# Building an antibody against a charged, greasy helix-and-loop patch on a PTS subunit IIA

How do you grip a surface that is oily in the middle and charged around the edges? That is the problem posed by this site on the fructose PTS transporter subunit IIA from Bacilli, a protein family that relays phosphate during sugar uptake. One helical stretch offers isoleucine, leucine and tyrosine beside a lysine. The neighbouring loops carry several acids, with few greasy side chains among them. A binder needs aromatic surface for the first region and well-placed polar or positive groups for the second, without burying a charge that has no partner.

The structures and the outcomes here are all computed: each verdict condenses a structure prediction model's opinion of the interface, and none is a laboratory measurement.

Target sequence: MEARDAIKRKLIKTNMNVTTKDEAFSELVSLLKNEGFVSDEGGFIKDIYLRESEGQTGIGNYIAIPHGKSSHVTEPAVVIGINSSEIPWETLDDNGVKVIVLFAVENDSIAAQEHL

Starting antibody, heavy and light variable domains: VH: EVQLQESGPSLVKPSQTLSLTCSVTGDSITSRYWSWIRKFPGNKLEYMGYISYRGKTYYHPSLKSRISITRDTSKNQHYLQLSSVTTEDTATYYCANLKKNYWGEGTLVTVSA VL: DIVLTQSPATLSVTPGDSVSLSCRASQSVFFQLHWYQQKSHESPRLLIKYADTLESGIPSRFSGSGSGTDFTLSINSVETEDFGMYFCQQGKSPPYTFGGGTKLEIK

A model of the two together, with the target as the first chain:
Amino acid sequence: MEARDAIKRKLIKTNMNVTTKDEAFSELVSLLKNEGFVSDEGGFIKDIYLRESEGQTGIGNYIAIPHGKSSHVTEPAVVIGINSSEIPWETLDDNGVKVIVLFAVENDSIAAQEHL
Amino acid sequence: EVQLQESGPSLVKPSQTLSLTCSVTGDSITSRYWSWIRKFPGNKLEYMGYISYRGKTYYHPSLKSRISITRDTSKNQHYLQLSSVTTEDTATYYCANLKKNYWGEGTLVTVSA
Amino acid sequence: DIVLTQSPATLSVTPGDSVSLSCRASQSVFFQLHWYQQKSHESPRLLIKYADTLESGIPSRFSGSGSGTDFTLSINSVETEDFGMYFCQQGKSPPYTFGGGTKLEIK
């Protein structure tokens, strides 16, 4: 699935006003759950953090690209959050994050990827 | 494979500066945050601070007046300095990256007259 | 600072027993709670990350549970190599902190 196909206007939150990564994930994942893309908020958020431990998602210029590879994803999606202030985040340029592009992808299950 | 190795004097006199080197192989020190952690006699672990991708530092508030973490990117090393040491600074010192689960072997530093 | 309180301080068991170790946080760490084992003269060894995820290479007799403030490390059928210190560590916010440890010892 291409990222453009997964981006929908209803999955863009331009007026976030949170101060922590936890809060940012909670708001974005709640939106994914309410729109039917994720079945379990807590489980999905944990899978996002497991992916965070594998590599840095703060790519600099106030942007983060976290991934949630998870069995809790019912339909792949991209959710975008724009926050009013910098959120503390490990980034390649030591700045914080204001724009979060969260990728919700199905687990690495071969069956899920190979479905016609 | 990433490996971390601490080195430096094992004995330091009170009021002197404790200086340790962490040598990193298998990864660039500019691609991760690198931390120092120490374990006291009695099995208490203390997170001391980190140095970031661009060289910004974070220090535990209780150490902020005495601690310095620096690096030399050309040698792929980062350094811990702790000034004005006392016998209470006797500990095993580790360099680490907690998120990737990288730990050095640790080096015991004894502060004694 | 987020204080992590581990209990019991010492747990004496016979190999083959199943045990649970407790870690309580002074404020919510969500699920950013990790468990380490440390034997004498060794570096800490990560067992469980993010409350309940087994680190690669760790035996399946280890498991973790909990979220928020109350966390448990379980060892099903303790083996002789499992004796040593166990620490919880929170990764939610600096300064990252460790619990005071639980010593697992042979009875």

Binder residues carry the prefix H: or L:, and target residues have none. Numbering is sequential along each chain, not an antibody scheme.

In the starting model, the light chain covers the helix. L:Phe30 and L:Phe31 pack on Ile45, and L:Phe31 also reaches Lys46 and Tyr49. L:Asp52 pairs with Lys46, and L:Lys92 with Asp22. The heavy chain covers the loops: H:Tyr33 and H:Lys99 meet Glu90, H:Tyr53 sits on Gln56, Thr91 and Leu92, and H:Arg54 and H:Lys56 lie against Asp94. This antibody is the first template. Each candidate is compared with the current template, and replaces it only if it is superior by the score.

## Arginine in place of H:Tyr53, glutamine in place of H:Lys56

This candidate is far inferior by the score, so the template stays. Both edits are in CDR-H2. In the template, H:Tyr53 hydrogen-bonds to Gln56 and packs on Gln56, Thr91 and Leu92, while H:Lys56 packs on Asp94. The candidate's interface is not modelled confidently enough to read new contacts. Glutamine does give up a positive charge beside an acid, but the two edits come together and neither can be blamed alone.

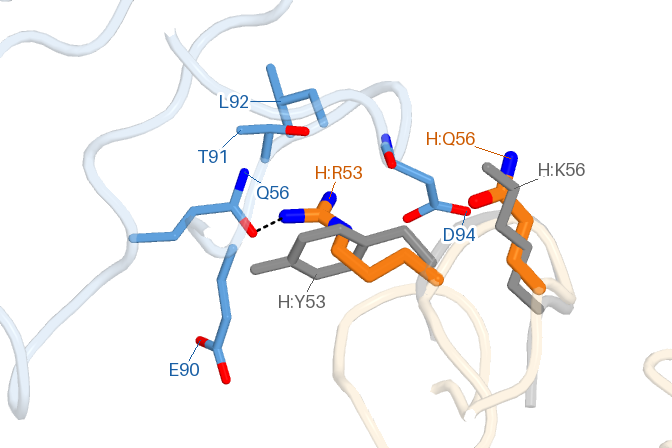
Arginine in place of H:Tyr53 and glutamine in place of H:Lys56, near target Gln56, Glu90, Thr91, Leu92 and Asp94; old side chains are gray, new ones orange and target residues blue. Each close-up shows one of several predicted models, with close polar atoms joined by dashes; only those that persist from model to model count as bonds in the text.

## Isoleucine in place of H:Arg54

Predicted affinity decreases sharply, and the edit is dropped. H:Arg54, also in CDR-H2, packs on Asp93 and Asp94. Its side chain hydrogen-bonds to the backbone of Leu92, and its own backbone bonds to Asp94. The model no longer settles on a reliable interface once isoleucine is there. A likely reason is charge: isoleucine offers these two acids neither a positive group nor a hydrogen bond from its side chain.

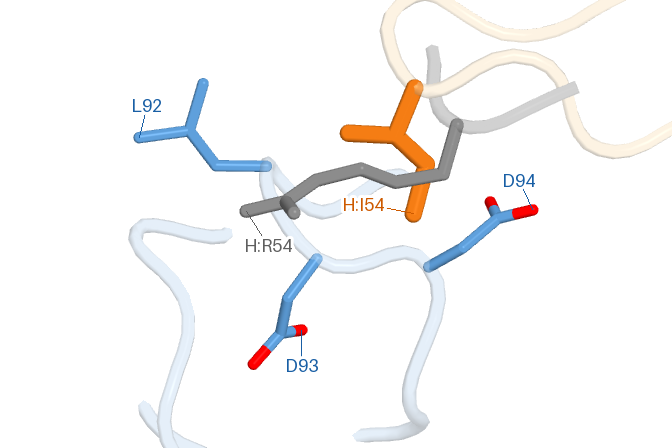
Isoleucine in place of H:Arg54, with target Leu92, Asp93 and Asp94.

## Phenylalanine in place of H:Tyr53, arginine in place of H:Gly55

By a wide margin, predicted binding is weaker than the template's, which is kept. Phenylalanine keeps the ring of H:Tyr53 but loses the hydroxyl, and with it the means to hydrogen-bond to Gln56. H:Gly55 makes only slight contact with Asp94, and arginine puts a long, charged side chain there. The new placement is uncertain, so the contacts cannot show whether the lost hydroxyl, the added bulk or the pair together is at fault.

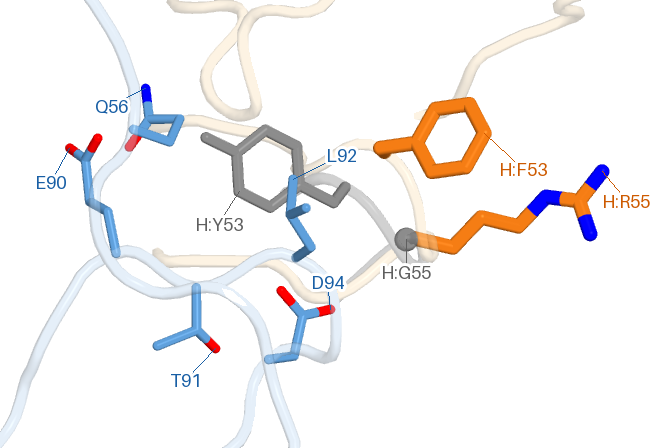
Phenylalanine in place of H:Tyr53 and arginine in place of H:Gly55, laid onto the earlier design's pose, near target Gln56, Glu90, Thr91, Leu92 and Asp94.

## Leucine in place of H:Lys99

The score barely separates this candidate from the template, which remains in place. In CDR-H3, H:Lys99 forms a salt bridge with Glu90 but also lies close to Lys21, a like charge. Leucine gives up both and packs on Ser53 instead. Over on the light chain, L:Phe31 loses its packing on Ile45 and Tyr49. Relief from the Lys21 repulsion may offset part of what is lost.

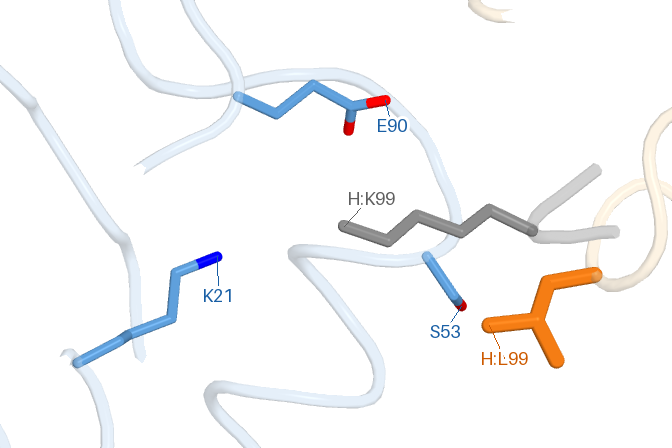
Leucine in place of H:Lys99, with target Lys21, Ser53 and Glu90.

## Lysine in place of H:Leu98, tryptophan in place of L:Phe30

This pair is superior by the score and becomes the new template. H:Leu98, in CDR-H3, has no steady contact with the target; lysine there forms a salt bridge with Glu90. Its neighbour H:Lys99 leaves Glu90 and the vicinity of Lys21, and now packs on Ser53 and hydrogen-bonds to that residue's backbone. In CDR-L1, L:Phe30 packs on Ile45, whereas tryptophan packs on Asp22. The new charge pairing probably helps, but the gain belongs to the pair, since neither edit is tested alone.

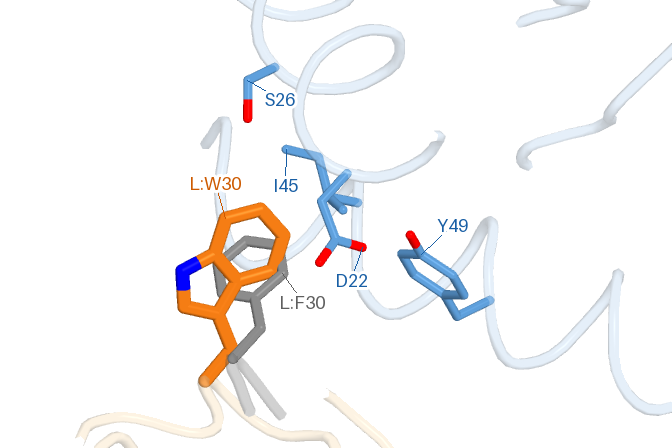
Tryptophan in place of L:Phe30, with target Asp22, Ser26, Ile45 and Tyr49.

## Tyrosine in place of L:Phe31, tryptophan in place of L:Gln32

Predicted affinity falls a long way, and neither edit is kept. L:Phe31 packs on Ile45, Lys46 and Tyr49, and L:Gln32 hydrogen-bonds to Asp22 in the current template. The candidate's interface is too uncertain to say what the new rings touch. Tyrosine adds a polar group where phenylalanine meets a largely greasy surface, and tryptophan is much bulkier than glutamine. Either could be the trouble, and this test cannot tell them apart.

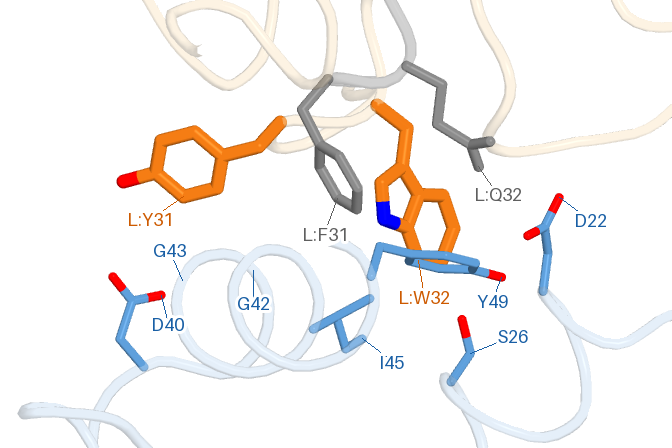
Tyrosine in place of L:Phe31 and tryptophan in place of L:Gln32, near target Asp22, Ser26, Asp40, Gly42, Gly43, Ile45 and Tyr49.

## Glutamate in place of L:Asp52, leucine in place of L:Lys92

The candidate is heavily inferior by the score, and the template holds. In the template, L:Asp52 in CDR-L2 pairs with Lys46, and L:Lys92 in CDR-L3 pairs with Asp22. Glutamate keeps the negative charge on a longer side chain, while leucine removes a positive charge facing an acid. The second change looks the more disruptive on charge grounds. Still, the new interface is not resolved with confidence, and the edits are not separated.

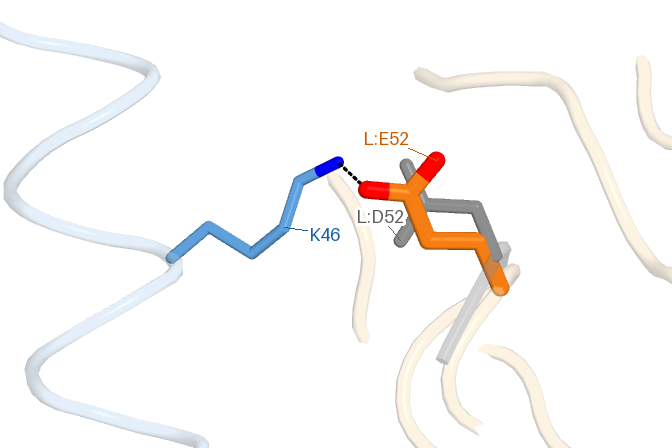
Glutamate in place of L:Asp52, with target Lys46.

## Histidine in place of L:Gln32

Here predicted binding is far stronger, and histidine joins the template. L:Gln32 has a hydrogen bond to Asp22. Histidine keeps that bond and adds packing on both Asp22 and Tyr49. Nearby, L:Trp30 now packs on Ile45 as well, while H:Arg54 loses its hydrogen bond to the backbone of Leu92. As the only edit, histidine earns the credit, plausibly because its aromatic ring can stack against tyrosine while staying polar enough for the acid.

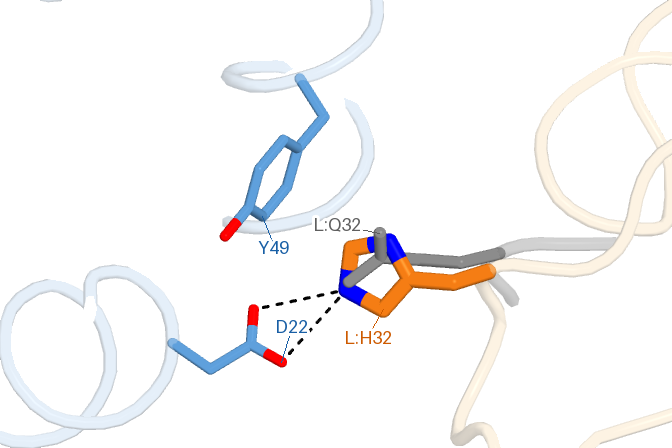
Histidine in place of L:Gln32, with target Asp22 and Tyr49.

## Valine in place of L:Phe31

Valine costs a great deal of predicted affinity, so L:Phe31 stays. The phenylalanine spans Ile45, Lys46 and Tyr49; valine keeps only the packing on Lys46. L:Asp52 gains some packing on Lys46, which does not make up the difference. Size is the simplest explanation: valine is greasy too, but it is smaller and has no aromatic ring.

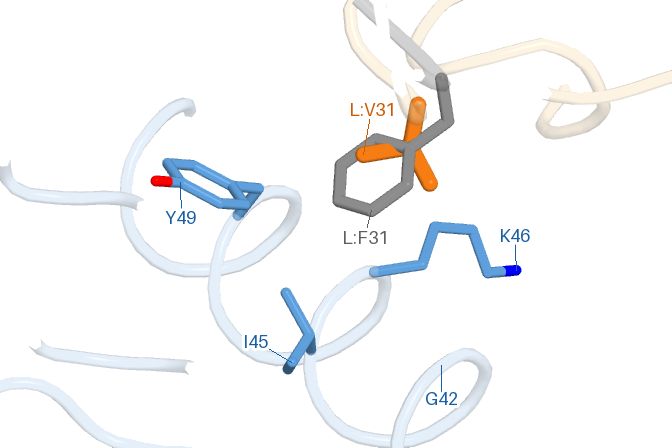
Valine in place of L:Phe31, with target Gly42, Ile45, Lys46 and Tyr49.

## Arginine in place of H:Tyr53

Alone, this edit leaves the score about level, and the template does not change. H:Tyr53 hydrogen-bonds to Gln56 and packs on Gln56, Glu90, Thr91 and Leu92. Arginine holds on to Gln56, by hydrogen bond and packing, but gives up the other contacts. The retained polar contact may be what matters most here, with the wider tyrosine footprint adding little.

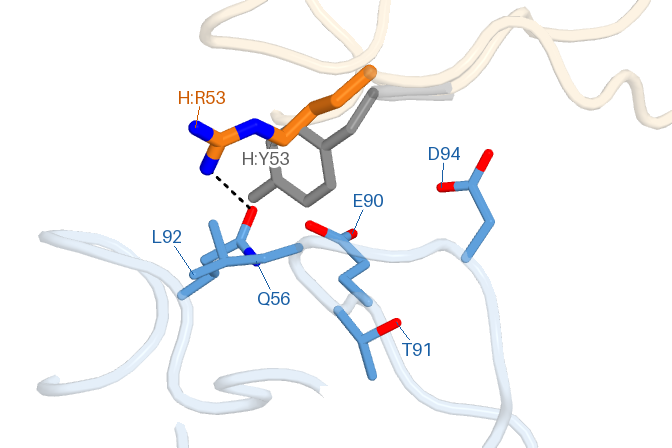
Arginine in place of H:Tyr53, with target Gln56, Glu90, Thr91, Leu92 and Asp94.

## Histidine in place of H:Tyr53

Predicted affinity is essentially unchanged, and H:Tyr53 remains in the template. Histidine keeps the hydrogen bond to Gln56 and the packing on Gln56 and Leu92, while contact with Glu90 and Thr91 goes. Like tyrosine, it is an aromatic side chain that can hydrogen-bond, which probably accounts for the close result.

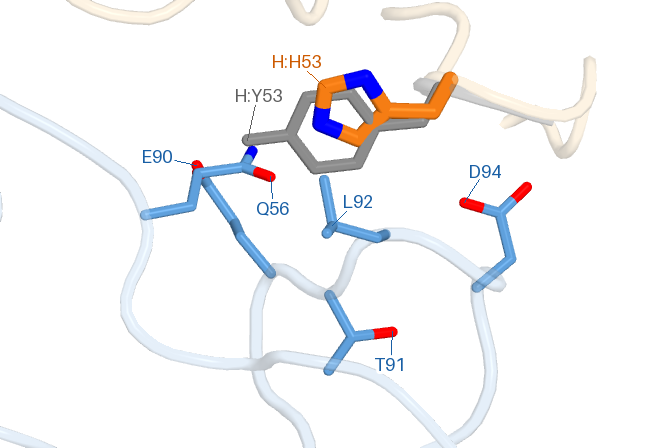
Histidine in place of H:Tyr53, with target Gln56, Glu90, Thr91, Leu92 and Asp94.

## Histidine in place of H:Tyr33

This candidate is inferior by the score and is not carried forward. H:Tyr33, in CDR-H1, packs on Glu90. Histidine does the same and even gains a hydrogen bond to Glu90, so the contacts listed for this position do not explain the loss. The larger tyrosine ring may simply fill the space better, but that is a guess.

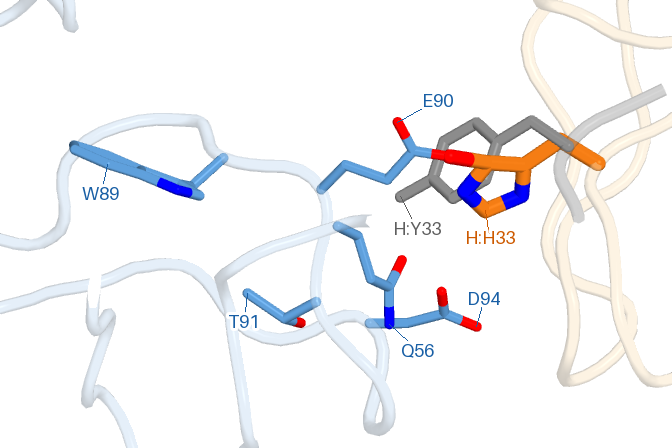
Histidine in place of H:Tyr33, with target Gln56, Trp89, Glu90, Thr91 and Asp94.

## Glycine in place of H:Ser52, arginine in place of H:Tyr53

Together these edits strengthen predicted binding, and both enter the template. H:Ser52 gives up its hydrogen bond to Asp94, leaving glycine with only marginal contact. Arginine at 53 hydrogen-bonds to Gln56 and packs on Gln56 and Leu92, and its backbone bonds to Asp94. H:Tyr33 gains hydrogen bonds to Asp94 and to the backbone of Thr91. Arginine alone made little difference earlier, so the improvement seems to need glycine, either by itself or in combination. The small glycine may leave room for these new contacts.

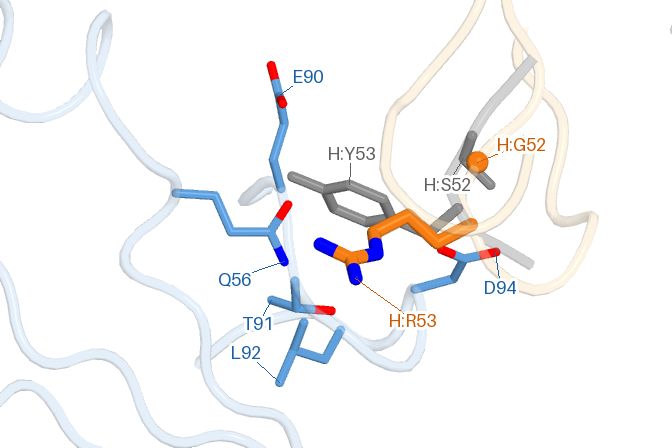
Glycine in place of H:Ser52 and arginine in place of H:Tyr53, near target Gln56, Glu90, Thr91, Leu92 and Asp94.

## Isoleucine in place of H:Arg53, asparagine in place of H:Lys98

By the score this is close to a tie, and the template is retained. Isoleucine loses the hydrogen bond to Gln56 but keeps the packing on Gln56 and Leu92, along with the backbone bond to Asp94. Asparagine replaces the salt bridge to Glu90 with a hydrogen bond. Much of the contact pattern survives, which fits the small net effect, though opposing effects from the two edits could be hidden in it.

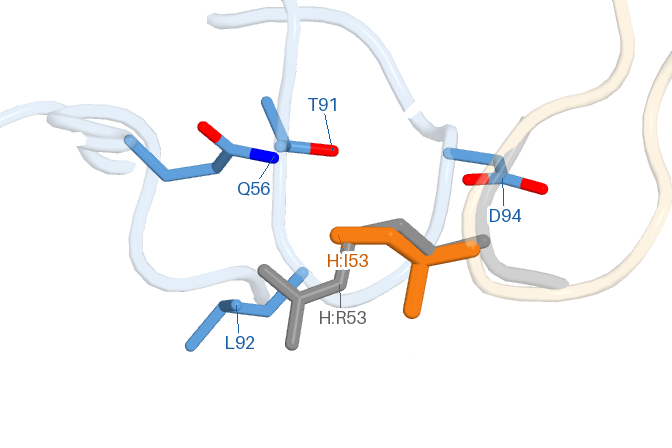
Isoleucine in place of H:Arg53, with target Gln56, Thr91, Leu92 and Asp94.

## Glutamate in place of L:Asp52

Predicted binding is neither clearly stronger nor clearly weaker, so L:Asp52 stays. Glutamate preserves the salt bridge with Lys46, and the only loss is packing between L:Tyr50 and the same lysine. The shared negative charge is the likely reason that the extra length matters so little.

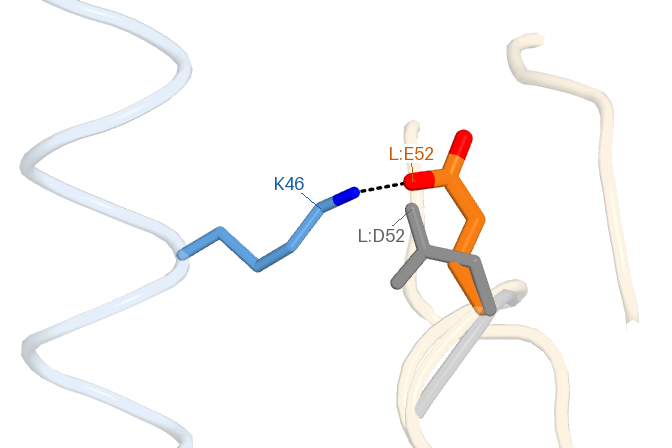
Glutamate in place of L:Asp52, with target Lys46.

## Tyrosine in place of L:Asp52

With tyrosine here, predicted affinity decreases, and the edit is rejected. The salt bridge with Lys46 gives way to a hydrogen bond and packing on that lysine, and L:Thr53 gains a hydrogen bond to it too. More kinds of contact do not rescue the score, perhaps because tyrosine lacks the negative charge that balances Lys46.

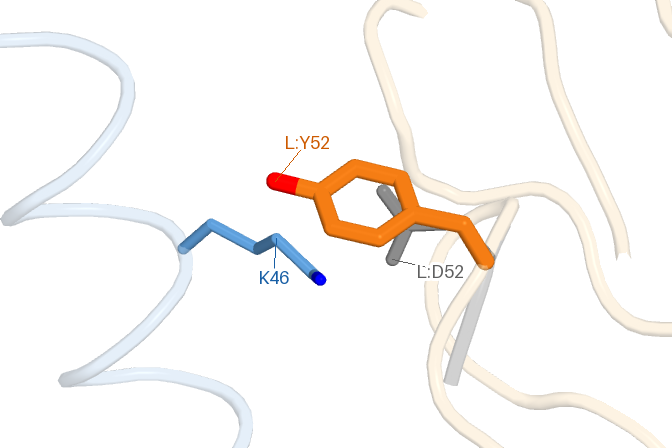
Tyrosine in place of L:Asp52, with target Lys46.

## Leucine in place of H:Lys56

The two designs score about the same, and the template keeps its lysine. H:Lys56 packs on Asp94 and makes a backbone hydrogen bond to it; leucine does both as well. Because the backbone bond does not depend on the side chain, the lysine's charge appears to contribute little here.

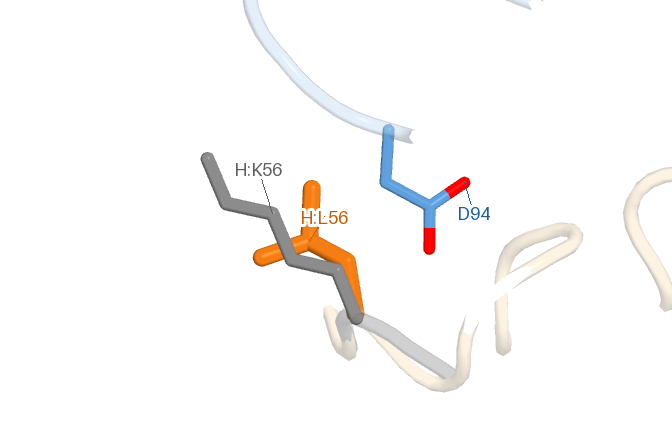
Leucine in place of H:Lys56, with target Asp94.

## Lysine in place of H:Gly52

This edit brings no real change in predicted affinity, and glycine is kept. Lysine packs on Asp94, where glycine has only marginal contact, and H:Lys56 gains a hydrogen bond to Asn95. In exchange, H:Tyr33 loses its hydrogen bond to Asp94. The gains and the loss plausibly cancel.

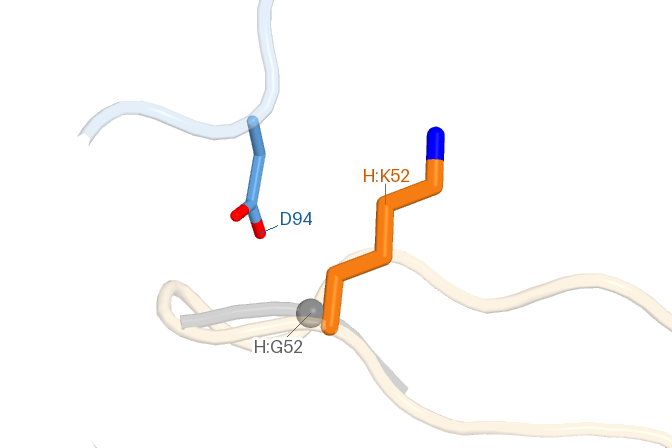
Lysine in place of H:Gly52, with target Asp94.

## The best design

The best design is therefore the template that carries glycine at H:52, arginine at H:53, lysine at H:98, tryptophan at L:30 and histidine at L:32. It is far superior to the starting antibody by the score, and its interface is modelled with confidence.

Best design, heavy and light variable domains: VH: EVQLQESGPSLVKPSQTLSLTCSVTGDSITSRYWSWIRKFPGNKLEYMGYIGRRGKTYYHPSLKSRISITRDTSKNQHYLQLSSVTTEDTATYYCANKKKNYWGEGTLVTVSA VL: DIVLTQSPATLSVTPGDSVSLSCRASQSVWFHLHWYQQKSHESPRLLIKYADTLESGIPSRFSGSGSGTDFTLSINSVETEDFGMYFCQQGKSPPYTFGGGTKLEIK

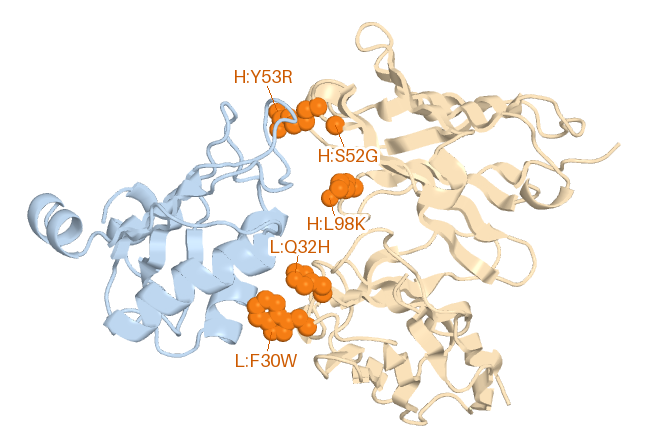
The whole final complex, with the target in pale blue, the binder in pale orange and the side chains that differ from the start as orange spheres.

## What this target wants from a binder

On the helix, the predictions favor a large, purely greasy ring at L:31, against Ile45, Lys46 and Tyr49. Valine fails there; tyrosine does too, but only in company with another edit. Beside it, L:32 does best with histidine, which is both aromatic and polar and serves Asp22 and Tyr49 together. Position L:52 calls for a negative charge facing Lys46: aspartate and glutamate score alike, and tyrosine does worse. Keeping lysine at L:92 opposite Asp22 looks prudent. Its replacement by leucine was tried only alongside glutamate at L:52, an edit that proved harmless by itself in a later template.

On the loops, arginine at H:54 is the clearest requirement, beside Asp93 and Asp94, and isoleucine is one to avoid. Tyrosine is preferred over histidine at H:33. Position H:53 is forgiving, since tyrosine, histidine and arginine score alike when swapped singly. H:56 accepts leucine as readily as lysine, and H:52 takes glycine or lysine equally well in the improved template.

Some questions stay open. Lysine at H:98 and tryptophan at L:30 improve the score only as a pair, and leucine at H:99 shows that one salt bridge to Glu90 can be lost at little cost. The broader lesson is to match charge and shape at the positions that matter, and not to assume that an added hydrogen bond means stronger predicted binding.